Nanobody mutants against a phosphorylated carbohydrates phosphatase

A methionine set among the charged side chains of a helix was the most distinctive residue of this site on the target, the phosphorylated carbohydrates phosphatase from Eubacteriales. The binder was a nanobody (VHH), numbered sequentially along its chain and not by an antibody scheme. Every structure and binding outcome here came from computation, not experiment.

Target sequence: MIQGVLFDMDGLMFDTERIGYEGWKYAGKKLGLHMKDELIASFRGTGEKEKRRHFKEAFGSEELYDEAFTLRTVYAKEWIDKNGLPVKKGLVELLEYLKRENIPAALATSTNRKKAMGYLDMANVTEYFSASVCGDEVKAAKPAGDIFIAAAEALGVPTEKCLVLEDSPNGLKAAKNAGCKAIVIPDLSPAPEKEEGLWDAKVSNLKEVIEIIKNL

Starting binder and first baseline: QLQLVESGGGLVQPGGSLRLSCAASGFTFSDYIMAWVRQPHGKGLEYIATISHKSSRTWYSDSVKGRFTISRDNAKNTLYLQMNSLKPEDTAMYYCARLLGYGRGGKIDYKGQGTQVTVSS

This is the structural model for those sequences.
């Protein structure tokens, strides 16, 4: 029986991985860098340290990473200011279900707390979450399990009784490393093959998670 | 500079009331679940009440439920604890705490210096 649900944020609750992808492409154009799709994909589900490492491997400069990240951040902020925060299908329905069933929800995101809480406030979903652990609060980023272990601890629930909701291969690896069950809701990255053992169910949107929870 | 500064403690007779306040600074107060925890002399910390970011959810320990009320004013960056029907068993150092999680399962991220509450004839 699942006793807690751990939510990734970008690409899962909000269509922000798409905005981030566009932001990295924009930054590349501004700086004269060839931002390959494989490089951008390696950032998904990871924290700032991992993104910096991958970027430095590709282009050899941490200072250039800082410039690119700033451009990407401004792009994303301006897009959201202009167009609103795009909420993924089924988010509110799932959160209402969890509230009704007294299943606690925690946020577990690679994004820093200020930005993450800002998104929750924009979507008016902050109060559904009983705990939150953000990227600036853990030492080891995804695919390490640290963030999901910390989120489970913050809920007071053992990791083996937690269900992780994730869109990215790195996030699914983190869920496995934490000892959690996982549902994949694919976003920009395809779901890993079932034979890899990284997820227990695959669904198209967050509303479909409700039926999976009823059968767990 | 992150700070949580408690006030409002003191000596009170059994059956009396006190209102504790906690002034928060150096962080975005509304981004955090907040709690009151207490430590009776010579004993461990006890979580007594927690409140969500926007006050829509509260939790109370059985030892204080019905007698204590937690509240927050996000515009003033202040956490409150209204304590009614005080008992000698409520004598403790009371701390304002910033949490990562809700209820007794929440991990204390930062704790203030505390304010003493003494319930005695």
């Amino acid at each position: 029986m699942i006793q807690g649900v751990l939510f990734d944020m970008d690409g899962l609750m909000f269509d922000t991985e798409r905005i981030g992808y566009e932001g990295w492409k924009y930054a590349g154009k501004k700086l004269g860098l060839h931002m390959k799709d494989e490089l951008i994909a390696s950032f998904r589900g990871t924290g700032e340290k991992e993104k910096r490492r991958h970027f430095k491997e590709a282009f050899g400069s941490e200072e250039l990473y800082d410039e690119a990240f700033t451009l990407r951040t401004v792009y994303a902020k301006e897009w959201i200011d202009k167009n609103g925060l795009p909420v993924k299908k089924g988010l509110v329905e799932l959160l209402e279900y969890l509230k009704r069933e007294n299943i606690p929800a925690a946020l577990a995101t690679s994004t820093n707390r200020k930005k993450a809480m800002g998104y929750l406030d924009m979507a008016n979903v902050t109060e559904y979450f009983s705990a939150s652990v953000c990227g600036d609060e853990v030492k080891a980023a995804k695919p390490a399990g640290d963030i999901f272990i910390a989120a489970a601890e913050a809920l007071g629930v053992p990791t083996e009784k937690c269900l992780v909701l994730e869109d990215s291969p790195n996030g699914l690896k983190a869920a496995k490393n934490a000892g959690c069950k996982a549902i994949v809701i694919p976003d920009l990255s395809p779901a890993p093959e079932k034979e890899e053992g990284l997820w227990d169910a695959k669904v198209s949107n967050l509303k479909e998670v409700i039926e999976i929870i009823k059968n767990l | 500079q992150l700070q949580l500064v408690e006030s409002g403690g003191g000596l009170v007779q059994p059956g009396g009331s006190l209102r504790l306040s906690c002034a928060a600074s150096g962080f975005t107060f509304s981004d955090y679940i907040m709690a009151w925890v207490r430590q009776p002399h010579g004993k461990g910390l006890e979580y007594i009440a927690t409140i969500s970011h926007k006050s829509s959810r509260t939790w109370y320990s059985d030892s204080v439920k019905g007698r204590f009320t937690i509240s927050r004013d996000n515009a003033k960056n202040t956490l409150y604890l209204q304590m009614n029907s005080l008992k000698p068993e409520d004598t403790a150092m009371y701390y304002c705490a910033r949490l990562l999680g809700y209820g007794r399962g929440g991990k204390i991220d930062y704790k203030g210096q505390g304010t003493q509450v003494t319930v005695s004839s």

The first mutant carried Lys54Gly in CDR2, the binder's second binding loop. The baseline had no reliable placement on the target, so the lysine's contacts were unknown. When the replacement was introduced, predicted binding declined. The mutant could not be placed either, which left the cause open.

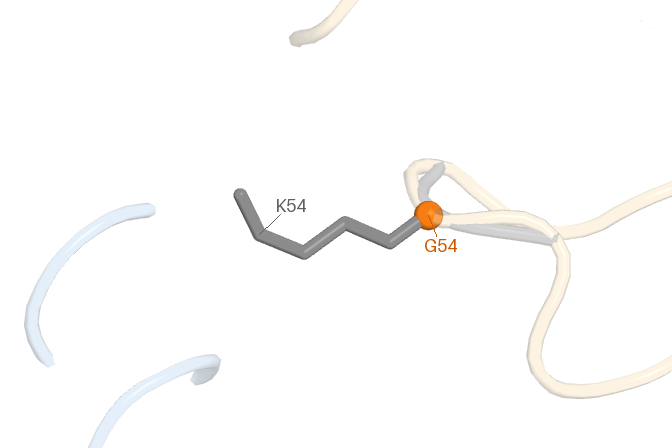
Lys54Gly, with the old binder laid onto the new pose, the old side chain gray and the new residue orange; target residues, blue in close-ups, were too distant to draw. In every panel, a dashed line is a polar contact in that particular model; the description keeps to bonds found in a majority of the models.

Leu100Gln put a polar amide in place of a CDR3 leucine with no known partners. It yielded a looser predicted binder. No dependable pose emerged to explain the loss, and leucine stayed.

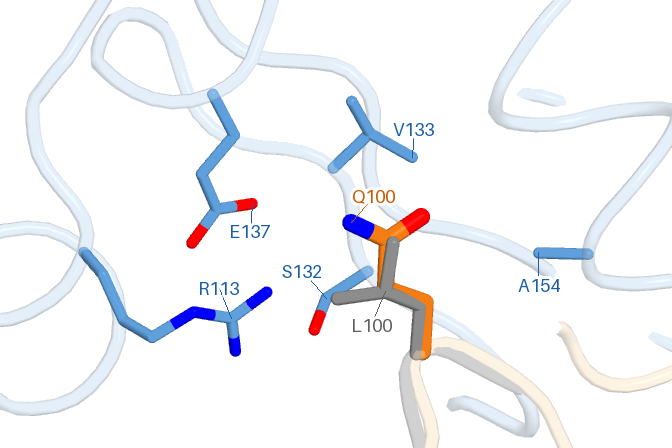
Leu100Gln with target Arg113, Ser132, Val133, Glu137 and Ala154.

Asp31Pro exchanged a CDR1 aspartate, also without assigned contacts, for a rigid ring. Adding it was expected to make binding about the same. The pose remained uncertain, so removing the charge in this way was apparently not enough, and the baseline stood.

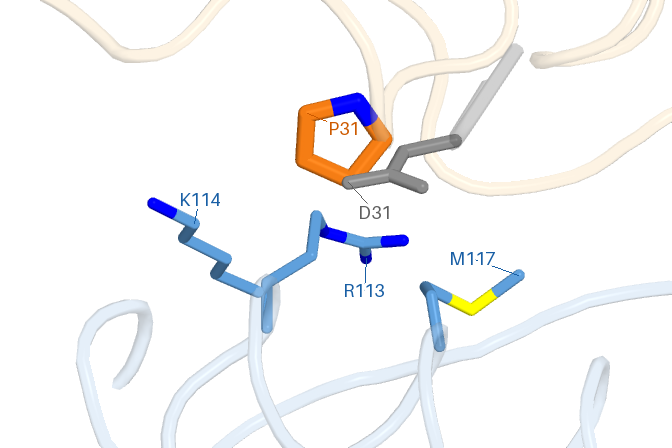
Asp31Pro with target Arg113, Lys114 and Met117.

Ser52Asn enlarged a small polar CDR2 residue whose partners were unresolved. When it entered the baseline, modelled binding declined. With neither version docked convincingly, contacts offered no explanation.

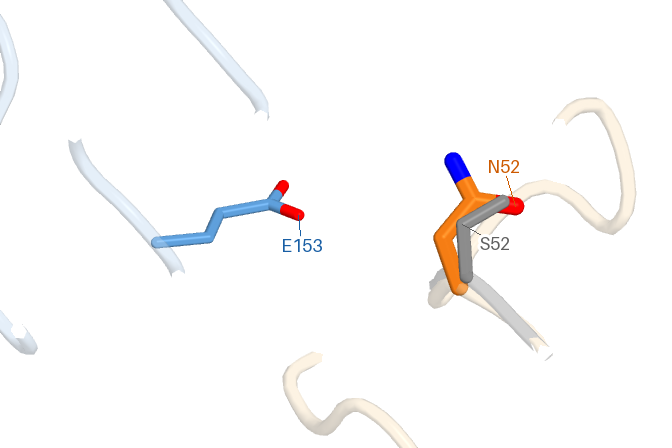
Ser52Asn with target Glu153, the old binder laid onto the new pose.

Gly101Trp placed the largest side chain at a CDR3 glycine with no established contacts. It yielded a looser computed binder, again without a settled pose. Added bulk or lost backbone freedom may have been responsible.

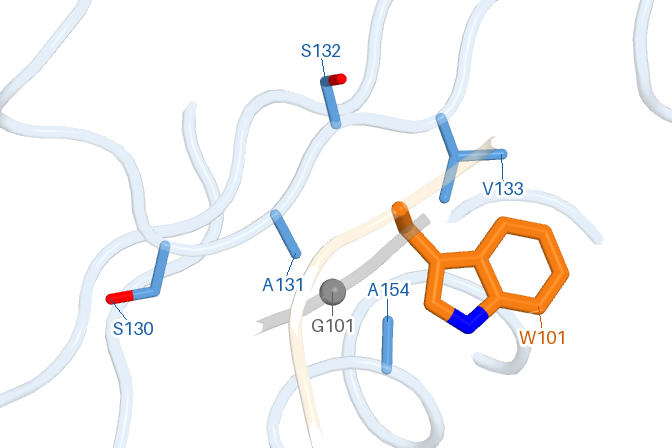
Gly101Trp with target Ser130, Ala131, Ser132, Val133 and Ala154.

Asp31Ser put a small, neutral hydroxyl side chain at the still unplaced CDR1 aspartate. Adding it was predicted to make binding far tighter, and this mutant became the baseline. The binder now took a definite pose, with Ser31 resting against target Arg113 and Met117 and hydrogen bonding through its backbone to Arg113. Charge alone would have favored aspartate beside an arginine, so fit probably mattered more. Serine may have allowed a close approach without the backbone restraint of proline.

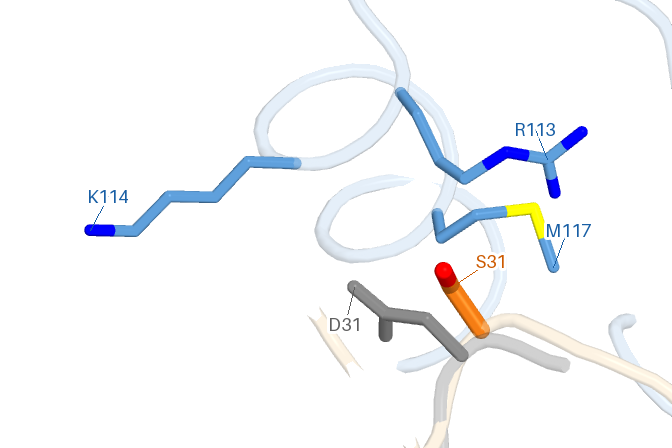
Asp31Ser with target Arg113, Lys114 and Met117.

Ile33Asn changed a CDR1 isoleucine that lay against target Ser130. When it was introduced, predicted binding declined sharply. The binder no longer had a trustworthy pose. The branched hydrocarbon probably supplied packing, against the target or within the binder's own loops, that an amide of similar size could not.

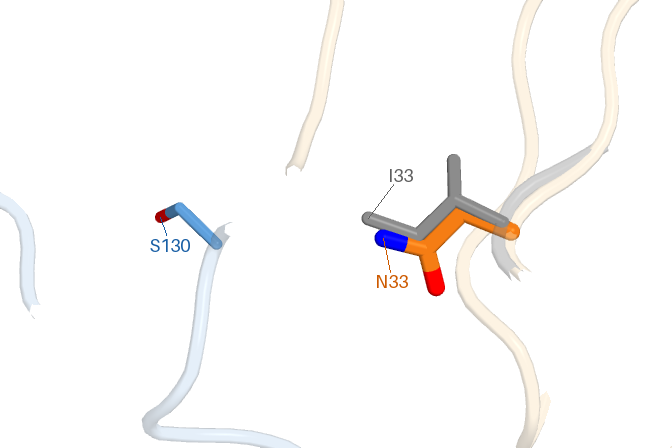
Ile33Asn with target Ser130, the mutant laid onto the earlier design's pose.

Thr28Trp replaced a CDR1 threonine that made no consistent contact with the target. It yielded a tighter predicted binder and was carried forward alongside Ser31. Trp28 lay across target Lys114, Met117 and Gly118. A glycine leaves a shallow hollow on a helix, and the broad indole plausibly covered it while meeting the methionine and the hydrocarbon stem of the lysine.

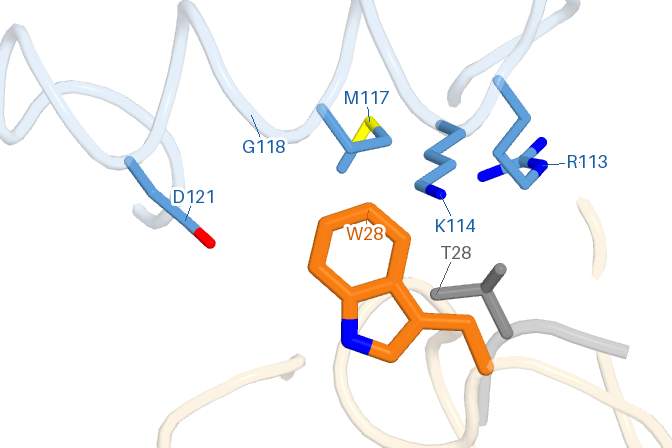
Thr28Trp with target Arg113, Lys114, Met117, Gly118 and Asp121.

Leu100Tyr altered the CDR3 leucine, now seen to form a backbone-to-backbone hydrogen bond with target Ser132 on a strand. Adding it was expected to make binding weaker. Tyr100 kept that bond and also touched target Glu137, so the contacts did not explain the decline. Since glutamine had also fared worse, leucine may have suited the shape of the loop better than side chains with polar ends.

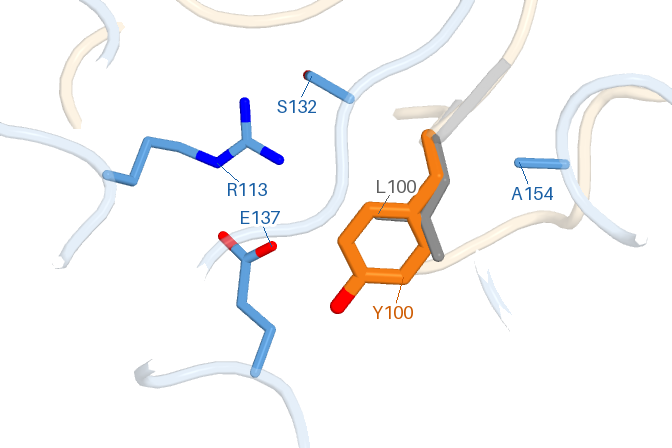
Leu100Tyr with target Arg113, Ser132, Glu137 and Ala154.

Gly101Ser added a small side chain where glycine only grazed target Ser130, Ala131 and Ala154. When it was introduced, computed binding fell steeply. Ser101 pressed against Ala131 and Ala154 and hydrogen bonded to the Ala154 backbone, while binder His53 gained contact with target Met117. However, binder Ile33 left target Ser130, and binder Leu100 lost its backbone bond to target Ser132. Even this small addition seemed to shift the binder, at a cost the new contacts did not repay.

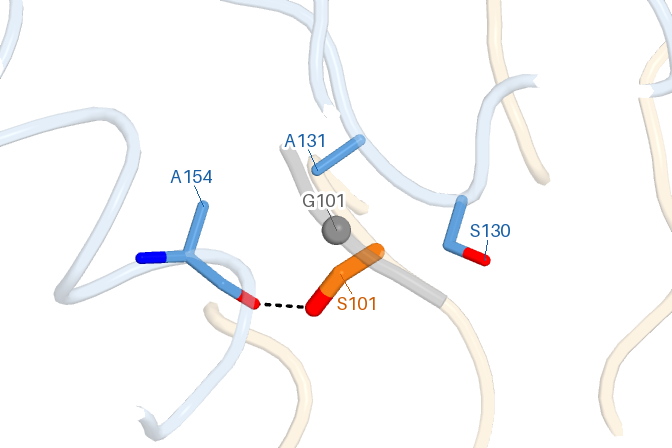
Gly101Ser with target Ser130, Ala131 and Ala154.

His53Val replaced a CDR2 histidine that leaned on target Thr126 and hydrogen bonded to target Glu127 through both backbone and side chain. It yielded a far looser modelled binder. Val53 kept only the Thr126 contact, and binder Ile33 again parted from target Ser130. The short, branched side chain probably lacked the reach and polar group needed to seat this loop.

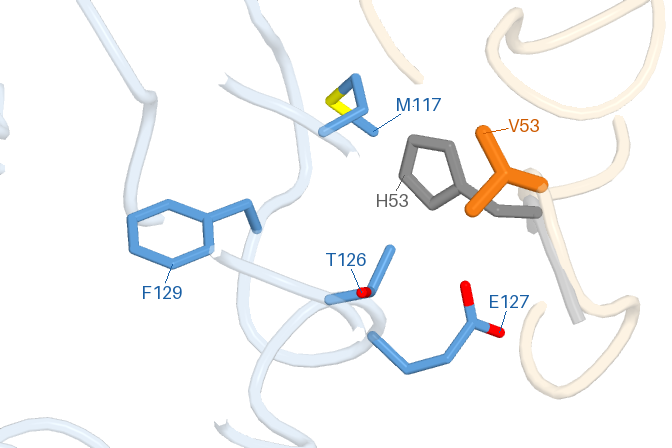
His53Val with target Met117, Thr126, Glu127 and Phe129.

His53Tyr put a longer aromatic side chain in place of the same histidine, beside target Thr126 and Glu127. Adding it was predicted to make binding far tighter, and it joined Trp28 and Ser31 in the baseline. Tyr53 gave up the side-chain bond to Glu127 but kept the backbone bond and the Thr126 contact. It also packed against target Met117 and Phe129 and hydrogen bonded to both the backbone and side chain of target Ser132. The likely advantage was a ring that filled a nonpolar patch while delivering a hydroxyl to the strand beyond, a combination valine could not offer.

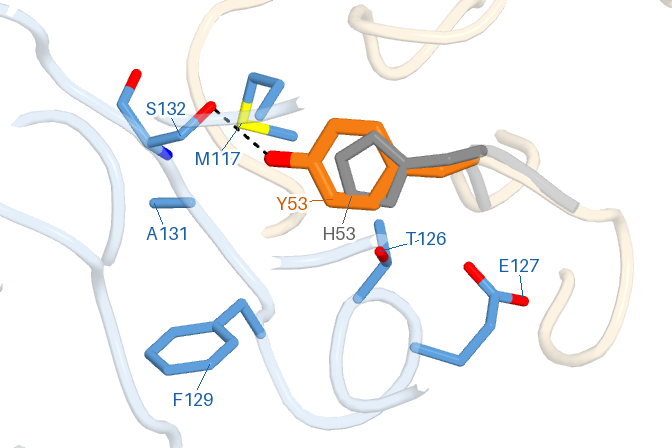
His53Tyr with target Met117, Thr126, Glu127, Phe129, Ala131 and Ser132.

Gly101Lys brought a long, charged side chain to the glycine that skimmed target Ser130, Ala131 and Ala154. When it entered the baseline, predicted binding dropped by a wide margin. Lys101 reached target Ala154 and Leu155 and bonded to the Leu155 backbone, but the backbone link from binder Leu100 to target Ser132 was lost. Tryptophan, serine and lysine had all done worse than glycine, suggesting that the loop needed its small size or flexibility to lie along the strand.

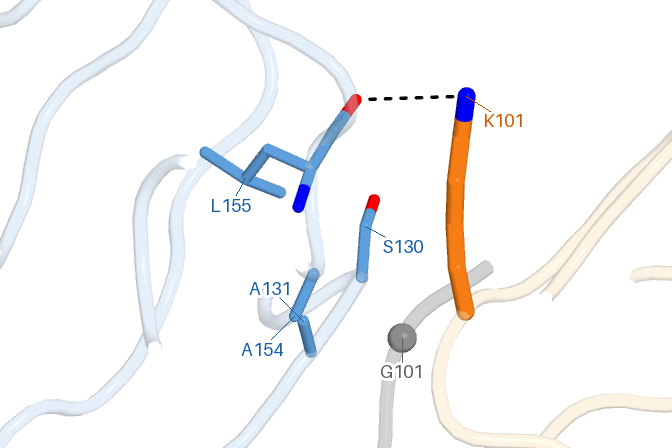
Gly101Lys with target Ser130, Ala131, Ala154 and Leu155.

Lys54Gly was tried again on the current baseline, where the lysine formed a salt bridge with target Asp121, lay against target Thr126 and Glu127, and bonded to Glu127 through its backbone. It yielded a looser predicted binder. Gly54 retained only the backbone bond, so the loss of charge pairing and side-chain packing was the probable cause.

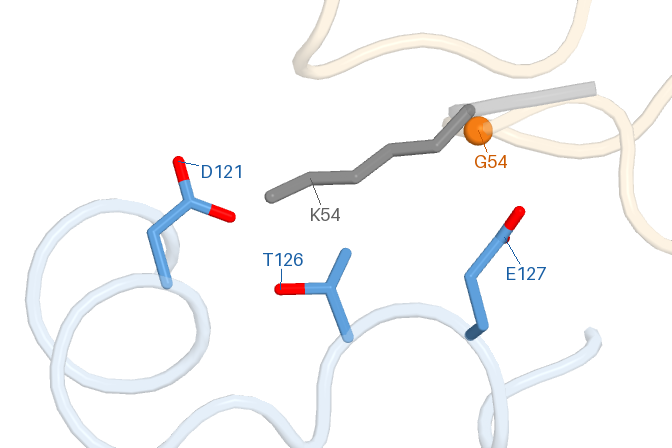
Lys54Gly with target Asp121, Thr126 and Glu127.

Leu100Asp put a short acid at the leucine whose backbone paired with target Ser132. Adding it was expected to make binding much weaker. Asp100 touched target Ala154, but the backbone pairing was gone. Repulsion from nearby target Glu137, or the cost of shielding a charge from water, may have displaced the loop. As with glutamine and tyrosine, a more polar residue was a poor substitute for leucine.

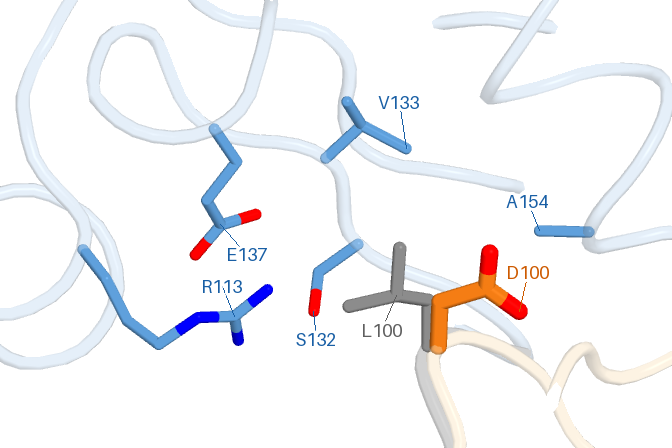
Leu100Asp with target Arg113, Ser132, Val133, Glu137 and Ala154.

The best design overall combined Thr28Trp, Asp31Ser and His53Tyr. It had a confidently modelled interface and was predicted to bind far better than the start.

Final binder: QLQLVESGGGLVQPGGSLRLSCAASGFWFSSYIMAWVRQPHGKGLEYIATISYKSSRTWYSDSVKGRFTISRDNAKNTLYLQMNSLKPEDTAMYYCARLLGYGRGGKIDYKGQGTQVTVSS

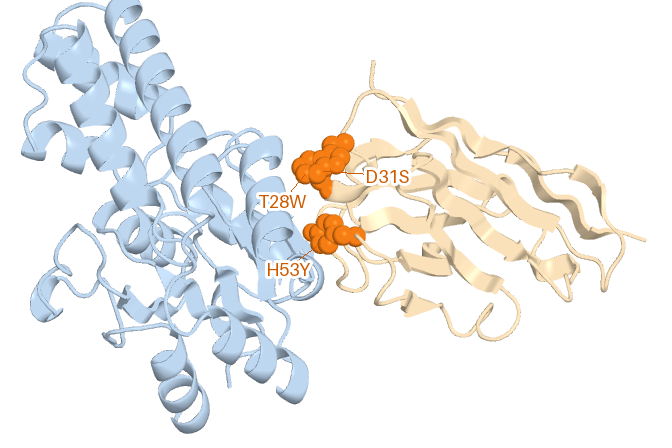
The final complex, with the target pale blue, the binder pale orange and the side chains that differ from the start as orange spheres.

The predictions favored a binder that covered the target helix around Met117 and hydrogen bonded along the neighboring loop and strand. In CDR1, that meant a broad aromatic at position 28, a small, neutral serine at 31 and a hydrophobic isoleucine at 33. Binder Tyr32, which was never varied, added packing and a hydrogen bond to target Arg113.

In CDR2, they favored tyrosine at 53, spanning target Met117, Phe129 and Ser132, and a positive lysine at 54 opposite target Asp121. Binder Ser52 and Ser56 hydrogen bonded to target Glu127, and binder Arg57 to target Phe129 and Ser130, although positions 56 and 57 went untested. In CDR3, the backbones of Leu100 and Tyr102 paired with target Ser132 and Ser130, with leucine preferred at 100 and glycine at 101.

The replacements to avoid, by these predictions, were polar residues at 33 and 100, asparagine at 52, valine at 53, removal of the lysine side chain at 54 and added side chains at 101. Wherever new contacts came at the expense of the backbone pairing with target Ser132, predicted binding was far weaker.